The target was 5-carboxymethyl-2-hydroxymuconate Delta-isomerase from Thiomicrorhabdus, with this sequence: MPHIVIEYSKDSFEFKDLPSTHNKMGQSQRLPLNTPLSMPLSMPLSIPGLVDSVFEAVANTNIVKSENIKVRTYAAEFYKLGLNNTGFIHVVCKTHSGKTENEKKGLSQTIVNALERMVKSTAKHSMVITVEVVEMDTPSYSKTLVEK

The starting binder was a nanobody: QVQLVESGGGSVQAGGSLRLSCAASGYTFSTYNMGWFRQAPGKEREGVAALFKYYDQTYYADSVKGRFTVSLDNAKNTVYLQMNSLKPEDTALYYCAASLPADYRAAVTGEPAYWGQGTQVTVSA

Predicted complex (target, then binder):
């Protein structure tokens, strides 16, 4: 623990081409590191970058052991909000019971802050960002690692 | 704890060169965006150069483009700023900064998640 599940409105973003980092017809290609670019008002969203941002934000709290963090995303193809021209990001962080209220708030706040900073540079319209920390039923939780 | 430690500052005459280093610890160095900022006396802190690792791209402020080069050494967890053809207006306190991988604007706009303590660069006429 924790398991961190990110759901988001797909059409709120332009996406960095994920196949460019894992090209099935050839090797991965990258632009030269020193290629200058004008900084656009909006950047395409890197899904690996989103995952790593939430991972690092949570790890940096020191509330949980970094080796236990699991982050994943799901795009919502179709959605409706009560607000006009607005997308969403919703995160559920499932964690073991026994965390203090301050620890749970620390987890939710760091995730909200990381996502707010991302949205400012990537979203095409207004975004509602919500994060919930949920305690799991620790007595029924099982974990194993299969090493290779 | 993310820690950034700058070194390599000093005094130099106009036209000279310096190389700044920033040693990073306490996080996964390879995933963060790294940036250099500077603050001259009486001025606001400004972005100078940045590396955007998920885009394999660099940024330079217009005032330093062609003179400064940012680079990194992942094995040493270190980012460098090579400053050539230095001018008196480059005199400033230079900061290394790090931002979360999806926080692209922070490496340019002055709101990174982590700051170093700064190293002074002084360029005399």
């Amino acid at each position: 623990m924790p398991h961190i599940v990110i759901e988001y409105s797909k059409d709120s973003f332009e996406f960095k081409d994920l196949p460019s980092t894992h090209n099935k017809m050839g090797q991965s290609q990258r632009l030269p590191l020193n290629t200058p670019l004008s900084m656009p008002l909006s950047m395409p969203l890197s899904i690996p970058g989103l995952v790593d941002s939430v991972f690092e934000a949570v790890a940096n709290t020191n509330i949980v052991k970094s080796e236990n963090i699991k982050v994943r995303t799901y795009a919502a193809e179709f959605y409706k909000l009560g607000l006009n021209n607005t997308g969403f990001i919703h995160v559920v962080c499932k964690t073991h019971s026994g965390k203090t209220e301050n620890e749970k708030k620390g987890l939710s706040q760091t995730i909200v802050n990381a996502l707010e900073r991302m949205v400012k540079s990537t979203a095409k319209h207004s975004m509602v960002i919500t994060v919930e920390v949920v305690e799991m039923d620790t007595p029924s939780y099982s974990k194993t690692l299969v090493e290779k | 704890q993310v820690q950034l430690v700058e070194s390599g500052g000093g005094s130099v005459q106009a036209g000279g060169s310096l190389r700044l280093s920033c040693a990073a610890s306490g996080y996964t160095f390879s995933t963060y965006n790294m940036g250099w900022f500077r603050q001259a006396p009486g001025k606001e802190r400004e972005g100078v150069a940045a590396l955007f690792k998920y885009y394999d791209q660099t940024y330079y402020a217009d005032s330093v483009k062609g003179r400064f080069t940012v680079s990194l050494d992942n094995a040493k967890n270190t980012v460098y700023l090579q400053m050539n053809s230095l001018k008196p207006e480059d005199t400033a306190l230079y900061y290394c900064a790090a931002s979360l991988p999806a926080d692209y604007r922070a490496a340019v706009t002055g709101e990174p998640a982590y700051w170093g303590q700064g190293t002074q660069v002084t360029v005399s006429a």

The site on the target comprised a helical stretch from Pro48 to Asn60, carrying the acidic Asp52 and Glu56, another bearing Arg117 and Met118, and nearby loops that included Met43 and Pro44. All three nanobody CDRs touched the target. Numbering runs sequentially along each chain, not by an antibody scheme.

Every structure and effect on binding here came from computation, not experiment. Each mutant was built on, and compared with, the best binder so far, called the parent.

## Mutant 1: position 55

The binder was altered by lysine in place of Tyr55, and its predicted grip loosened sharply. This CDR2 tyrosine had packed against the target's Lys16, Met43 and Pro44 and hydrogen-bonded to the Pro44 backbone. The mutant had no reliable pose, but trading a broad ring for a positive charge near Lys16 was plausibly unfavorable.

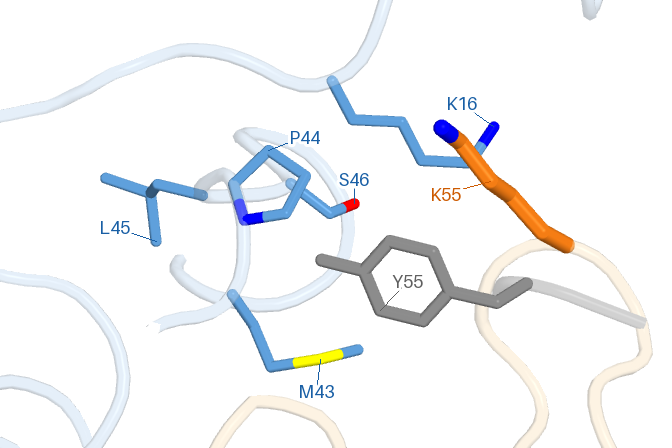
Lysine in place of Tyr55, laid onto the parent's pose near target Lys16, Met43 and Pro44, with the old side chain gray, the new one orange and target residues blue. The close-ups each come from a single predicted structure, whose polar contacts are dashed; only those that persist from model to model count as bonds in the text.

## Mutant 2: positions 32 and 55

With tryptophan in place of Tyr32 and glycine in place of Tyr55, the binder was predicted to fall far short of the parent. Tyr32, in CDR1, had hydrogen-bonded to the target's Glu56 and Asn60. Tryptophan lacks its hydroxyl, and glycine offers no side chain to Met43 and Pro44. No convincing pose emerged, and either change could have been responsible.

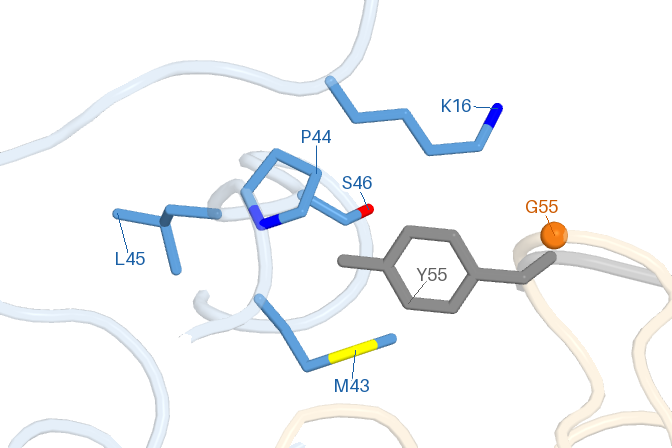
Glycine in place of Tyr55, laid onto the parent's pose near target Lys16, Met43 and Pro44.

## Mutant 3: position 104

Isoleucine in place of Tyr104 left predicted binding about the same. The CDR3 tyrosine had rested on the target's Met43 and Thr122; isoleucine kept only Met43, while the binder's Phe52 lost touch with target Met39. A smaller hydrophobic group apparently sufficed, but the parent stayed.

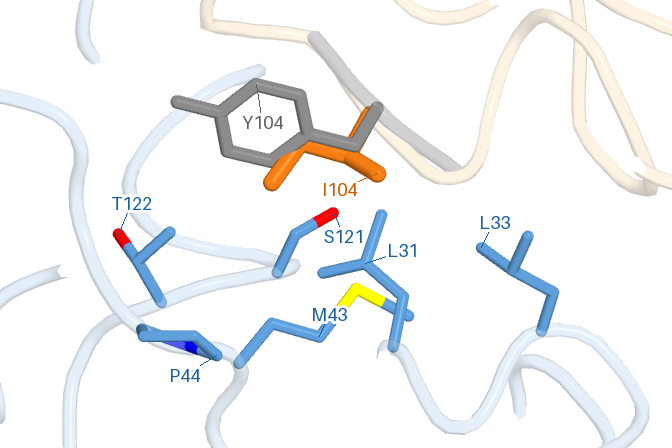
Isoleucine in place of Tyr104 near target Met43 and Thr122, with the old binder laid onto the new pose.

## Mutant 4: positions 52 and 104

Leucine in place of Phe52, together with arginine in place of Tyr104, greatly loosened the modelled grip. The original rings had packed on the target's Met39 and Met43, respectively. A charged arginine would be an awkward partner for methionine, but without a trustworthy pose or separate mutants, the cause remained open.

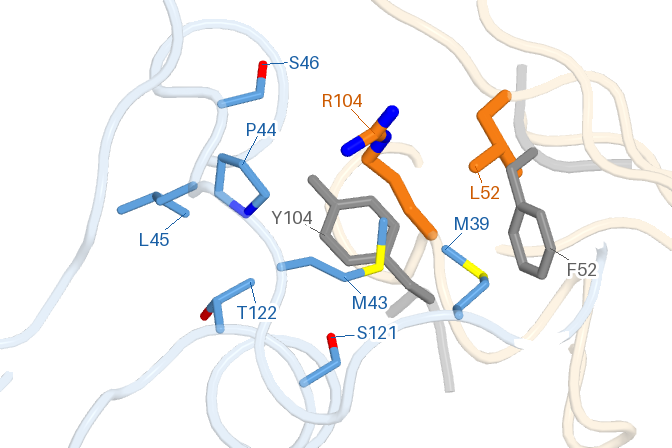
Leucine in place of Phe52 and arginine in place of Tyr104, with target Met39, Met43 and Thr122.

## Mutant 5: positions 102 and 107

With methionine in place of both Ala102 and Ala107 in CDR3, the binder was expected to outbind the parent. Ala102 had touched the target's Met118 and made a backbone hydrogen bond to Ser53. Met102 kept both and also packed on Leu45, Ser46, Gly49 and Ser53, suggesting that its flexible, nonpolar chain filled space alanine had left empty. Position 107, previously without a steady contact, only grazed target Leu37.

The pose shifted, and the binder's Gln57 left target Leu31. The contacts pointed to Met102, though the substitutions were not separated. Both were carried into the new parent.

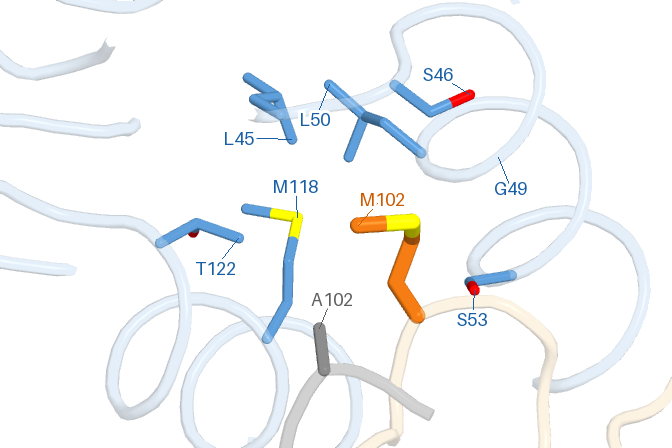
Methionine in place of Ala102, with target Leu45, Ser46, Gly49, Ser53 and Met118.

## Mutant 6: position 100

Proline in place of Leu100 greatly weakened predicted binding. In this parent, the CDR3 leucine lay against the target's Glu56; proline merely brushed Arg117. The binder's Tyr32 also lost Glu56, and Met102 lost its backbone bond to target Ser53. Proline's constrained backbone may have distorted the loop and disturbed its neighbors.

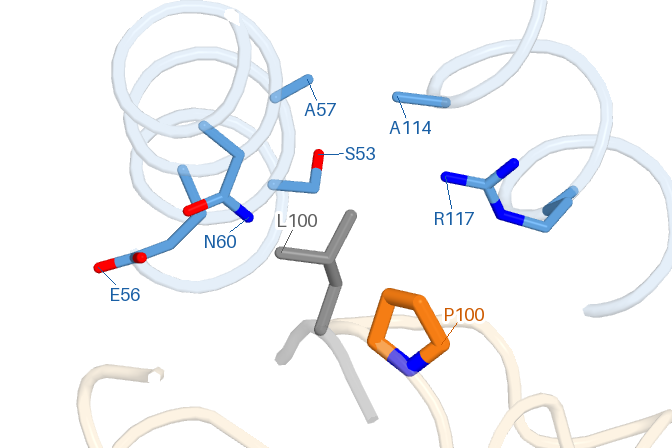
Proline in place of Leu100, with target Ser53, Glu56 and Arg117.

## Mutant 7: positions 103 and 106

The binder received asparagine in place of Asp103 and leucine in place of Ala106, and its computed grip loosened. Neutral Asn103 still packed on the target's Arg117 but could not keep the salt bridge. Ala106 had grazed that arginine, whereas Leu106 found no steady partner. Elsewhere, the binder's Tyr59 moved from target Met39 to Pro36, Tyr104 lost a backbone bond to Pro40, and Arg105 left Ser121. The missing charge was a likely contributor, though not tested alone.

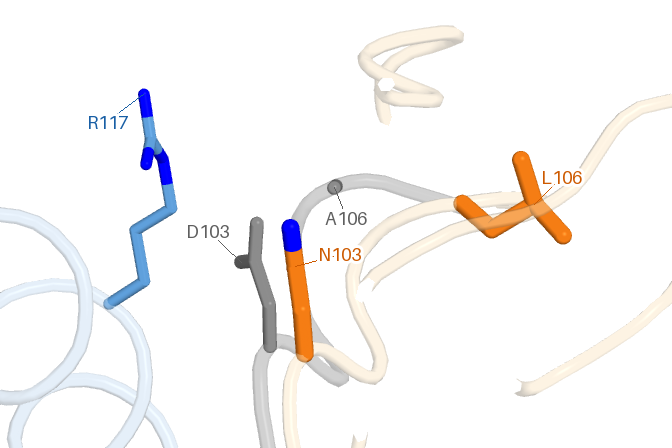
Asparagine in place of Asp103 and leucine in place of Ala106, with target Arg117.

## Mutant 8: position 104

With isoleucine in place of Tyr104, now alongside Met102 and Met107, the binder was predicted to outperform the parent. Here tyrosine had packed on the target's Met39, Met43 and Ser121 and hydrogen-bonded to the Pro40 backbone. Isoleucine retained only Met43, and the binder's Tyr59 lost target Met39.

These losses did not explain the gain; perhaps the compact side chain suited the shifted pose. A substitution that had been neutral earlier evidently depended on its background. This mutant became the parent.

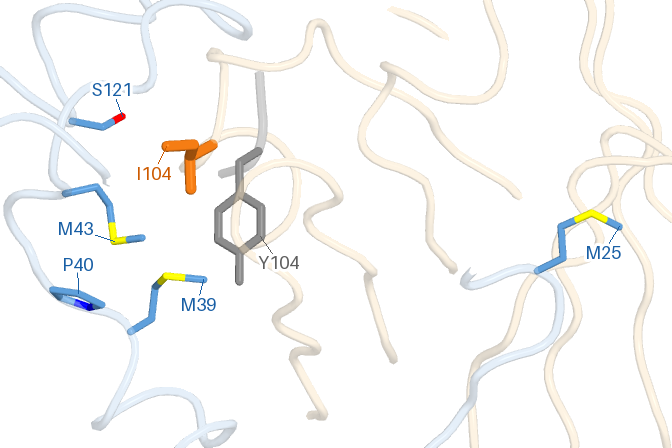
Isoleucine in place of Tyr104, with target Met39, Pro40, Met43 and Ser121.

## Mutant 9: positions 55 and 102

Tryptophan in place of Tyr55, with tyrosine in place of Met102, weakened modelled binding severely. Trp55 kept the target's Met43 and Pro44 but lost Lys16. Tyr102 hydrogen-bonded to the target's Ser46 backbone and reached Leu50 and Thr122, yet gave up Leu45 and Ser53. The pose moved, separating the binder's Pro101 from target Asp52 and Glu111 from Arg117. One or both rings may have been too bulky.

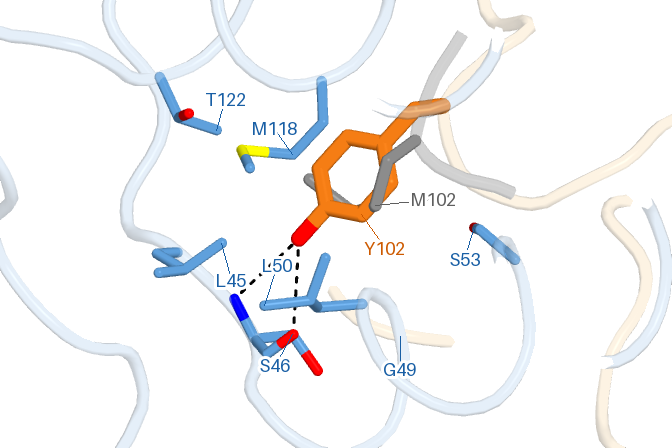
Tyrosine in place of Met102, with target Leu45, Ser46, Leu50, Ser53 and Thr122.

## Mutant 10: positions 54 and 59

Lysine was introduced in place of both Tyr54 and Tyr59 in CDR2, and the predicted grip became far looser. Tyr54 had covered the target's Pro48 and Gly49 and both packed on and hydrogen-bonded to Asp52; Tyr59 had rested on Pro36. Lysines would poorly mimic rings lying against prolines, but no dependable pose was found, and the two effects could not be separated here.

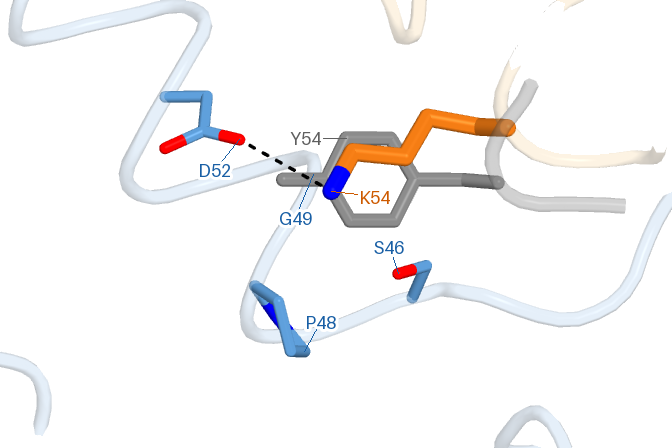
Lysine in place of Tyr54, with target Pro48, Gly49 and Asp52.

## Mutant 11: positions 55 and 100

With methionine in place of Tyr55 and proline in place of Leu100, the binder was expected to trail the parent badly. Met55 packed on the target's Met43 and Pro44 but lost Lys16 and the hydrogen bond. Pro100 made no steady contact. In the shifted pose, the binder's Pro101 picked up target Glu56, while Met102 lost Ser53 and Glu111 lost Arg117. Proline alone had been very costly earlier, so methionine's share was uncertain.

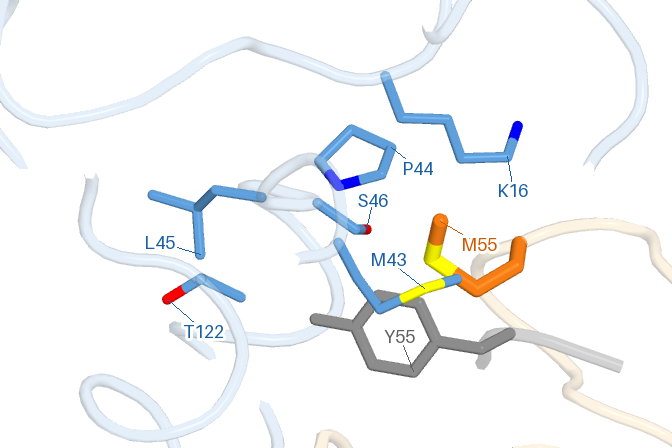
Methionine in place of Tyr55, with target Lys16, Met43 and Pro44.

## Mutant 12: positions 102 and 104

Glycine in place of Met102, with tyrosine in place of Ile104, greatly weakened computed binding. Glycine kept the backbone bond to the target's Ser53 but none of methionine's packing. Tyr104 packed on and hydrogen-bonded to target Met43 and Ser121, and the pose shifted. Tyrosine had already proved the less favored choice beside Met102, and the emptied space at 102 probably deepened the loss.

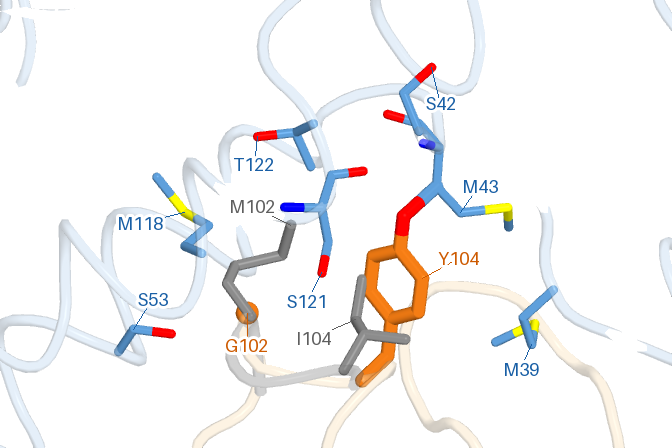
Glycine in place of Met102 and tyrosine in place of Ile104, with target Met43, Ser53, Met118 and Ser121.

## Mutant 13: positions 32 and 101

The binder was given arginine in place of Tyr32 and isoleucine in place of Pro101, and its modelled grip slackened drastically. Despite its complementary charge, Arg32 engaged neither the target's Glu56 nor anything else steadily. Pro101 had fitted against target Gly49, Asp52 and Ser53; isoleucine kept only Gly49. As the pose shifted, the binder's Thr31 left target Asp52, Leu100 left Glu56, and Met102 lost its bond to Ser53. Either substitution might have unseated the binder from this helix.

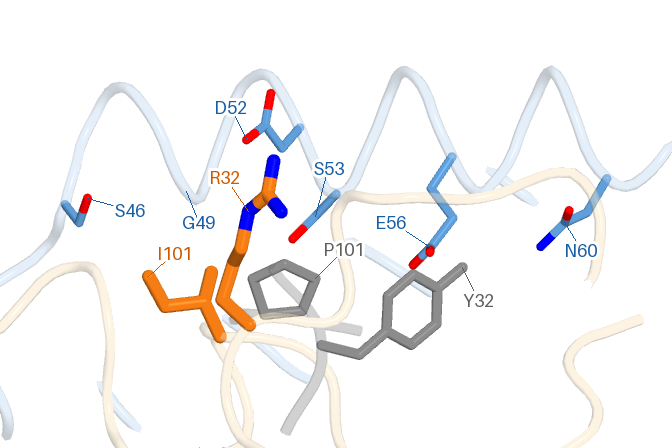
Arginine in place of Tyr32 and isoleucine in place of Pro101, with target Gly49, Asp52, Ser53, Glu56 and Asn60.

## Mutant 14: position 100

With tyrosine in place of Leu100, the binder was predicted to underperform the parent. The ring kept leucine's contact with the target's Glu56, added Ser53 and Ala57, and hydrogen-bonded to Asn60. The richer contacts did not account for the decline.

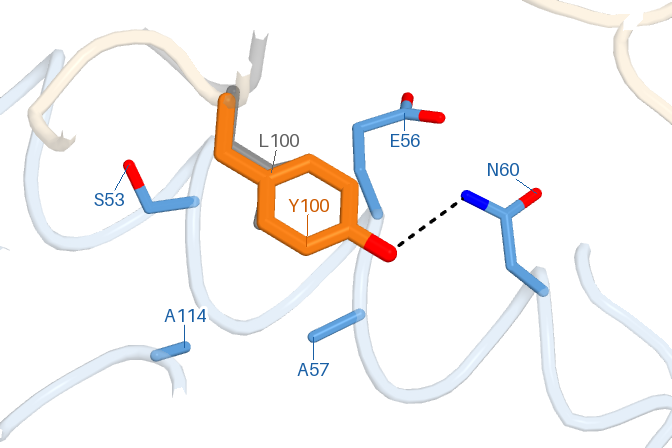
Tyrosine in place of Leu100, with target Ser53, Glu56, Ala57 and Asn60.

## Mutant 15: positions 54 and 101

Methionine in place of Tyr54, with asparagine in place of Pro101, sharply weakened predicted binding. Both original residues had packed on the target's Gly49 and Asp52, where glycine's lack of a side chain lets rings approach closely. Flexible replacements may have lost that fit, but no credible pose remained to show which mattered.

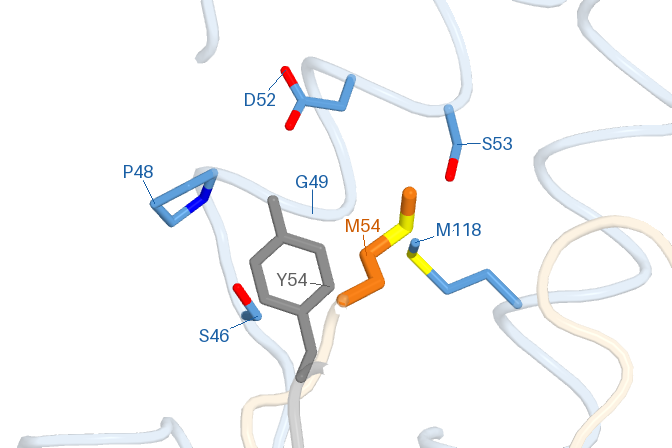
Methionine in place of Tyr54, with target Pro48, Gly49 and Asp52.

## Mutant 16: position 54

The binder was altered only by lysine in place of Tyr54, and its computed grip loosened greatly. No reliable pose was obtained, showing that this half of mutant 10 was disruptive by itself. A possible salt bridge to the target's Asp52 apparently could not replace tyrosine's hydrogen bond and flat packing over Pro48 and Gly49.

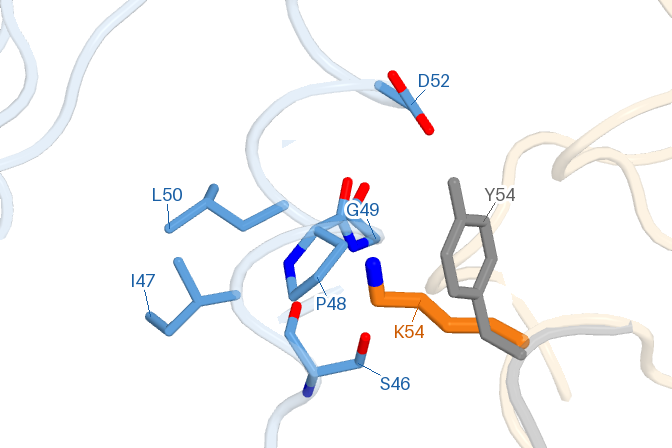
Lysine in place of Tyr54, laid onto the parent's pose near target Pro48, Gly49 and Asp52.

## Mutant 17: position 100

With valine in place of Leu100, the binder was expected to bind less well than the parent. The shorter side chain touched the target's Ser53 instead of Glu56. Since proline and tyrosine had also fared worse, leucine's particular size and shape seemed to matter more than any one contact.

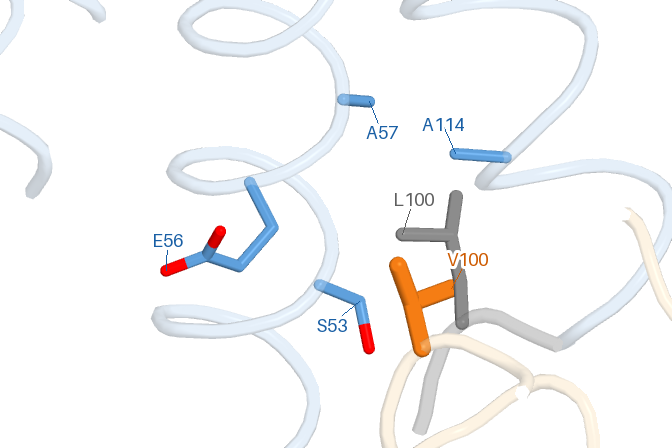
Valine in place of Leu100, with target Ser53 and Glu56.

## Mutant 18: positions 59 and 103

Histidine in place of Tyr59, with isoleucine in place of Asp103, greatly weakened modelled binding. Position 59 exchanged the target's Pro36 for Leu33. Ile103 packed on target Ala114 and Arg117 but forfeited the salt bridge. The binder's Leu100 gained target Ser53, while Met102 lost its packing there and Pro101 left Asp52. Both mutants lacking Asp103 had thus declined, consistent with a role for its charge, though each carried a second substitution.

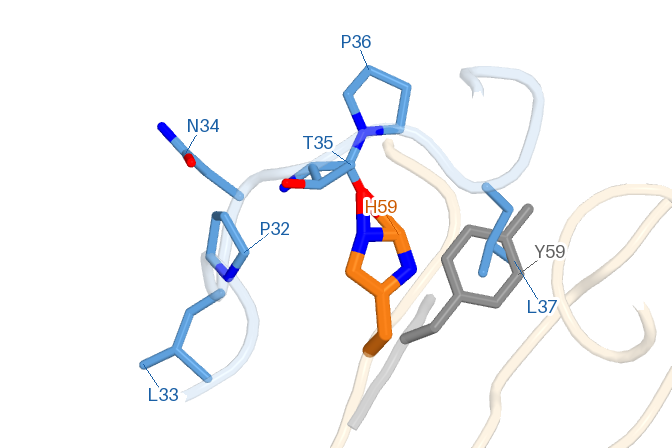
Histidine in place of Tyr59, with target Leu33 and Pro36.

## The resulting binder

The best design was mutant 8, carrying Met102, Ile104 and Met107. Its interface was modelled with confidence, and it was predicted to bind far better than the starting nanobody.

Its sequence was: QVQLVESGGGSVQAGGSLRLSCAASGYTFSTYNMGWFRQAPGKEREGVAALFKYYDQTYYADSVKGRFTVSLDNAKNTVYLQMNSLKPEDTALYYCAASLPMDIRAMVTGEPAYWGQGTQVTVSA

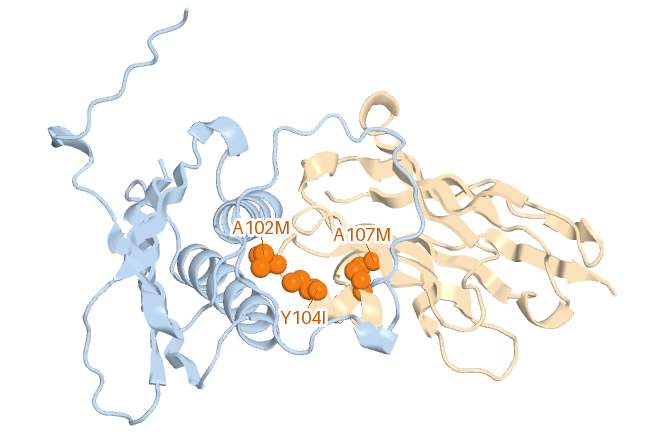
The final complex, with the target pale blue, the binder pale orange and the side chains that differ from the start as orange spheres.

## What the target wanted

The predictions favored a close fit along the target's Pro48 to Asn60 helix: binder Tyr54 over Pro48, Gly49 and Asp52, Pro101 beside it, and Leu100 and Tyr32 at Glu56. Hydrogen bonds from binder Thr28 and Tyr114 also persisted there, though neither was varied. Position 102 appeared to want a long, flexible, nonpolar side chain between target Leu45 and Met118. At the target's Met43 loop, the models favored tyrosine at 55 and, once the methionines were present, compact isoleucine at 104. An acid at 103 seemed the best partner for target Arg117. Support for positions 32, 101, 102 and 103 came only from paired substitutions, and the value of Met107 remained unresolved.

The predictions argued against lysine at 54 or 55, against proline, valine or tyrosine at 100, and, less directly, against glycine or a large ring at 102. Extra contacts alone were a poor guide, and a substitution that made no difference on one parent was worth revisiting after the pose had changed.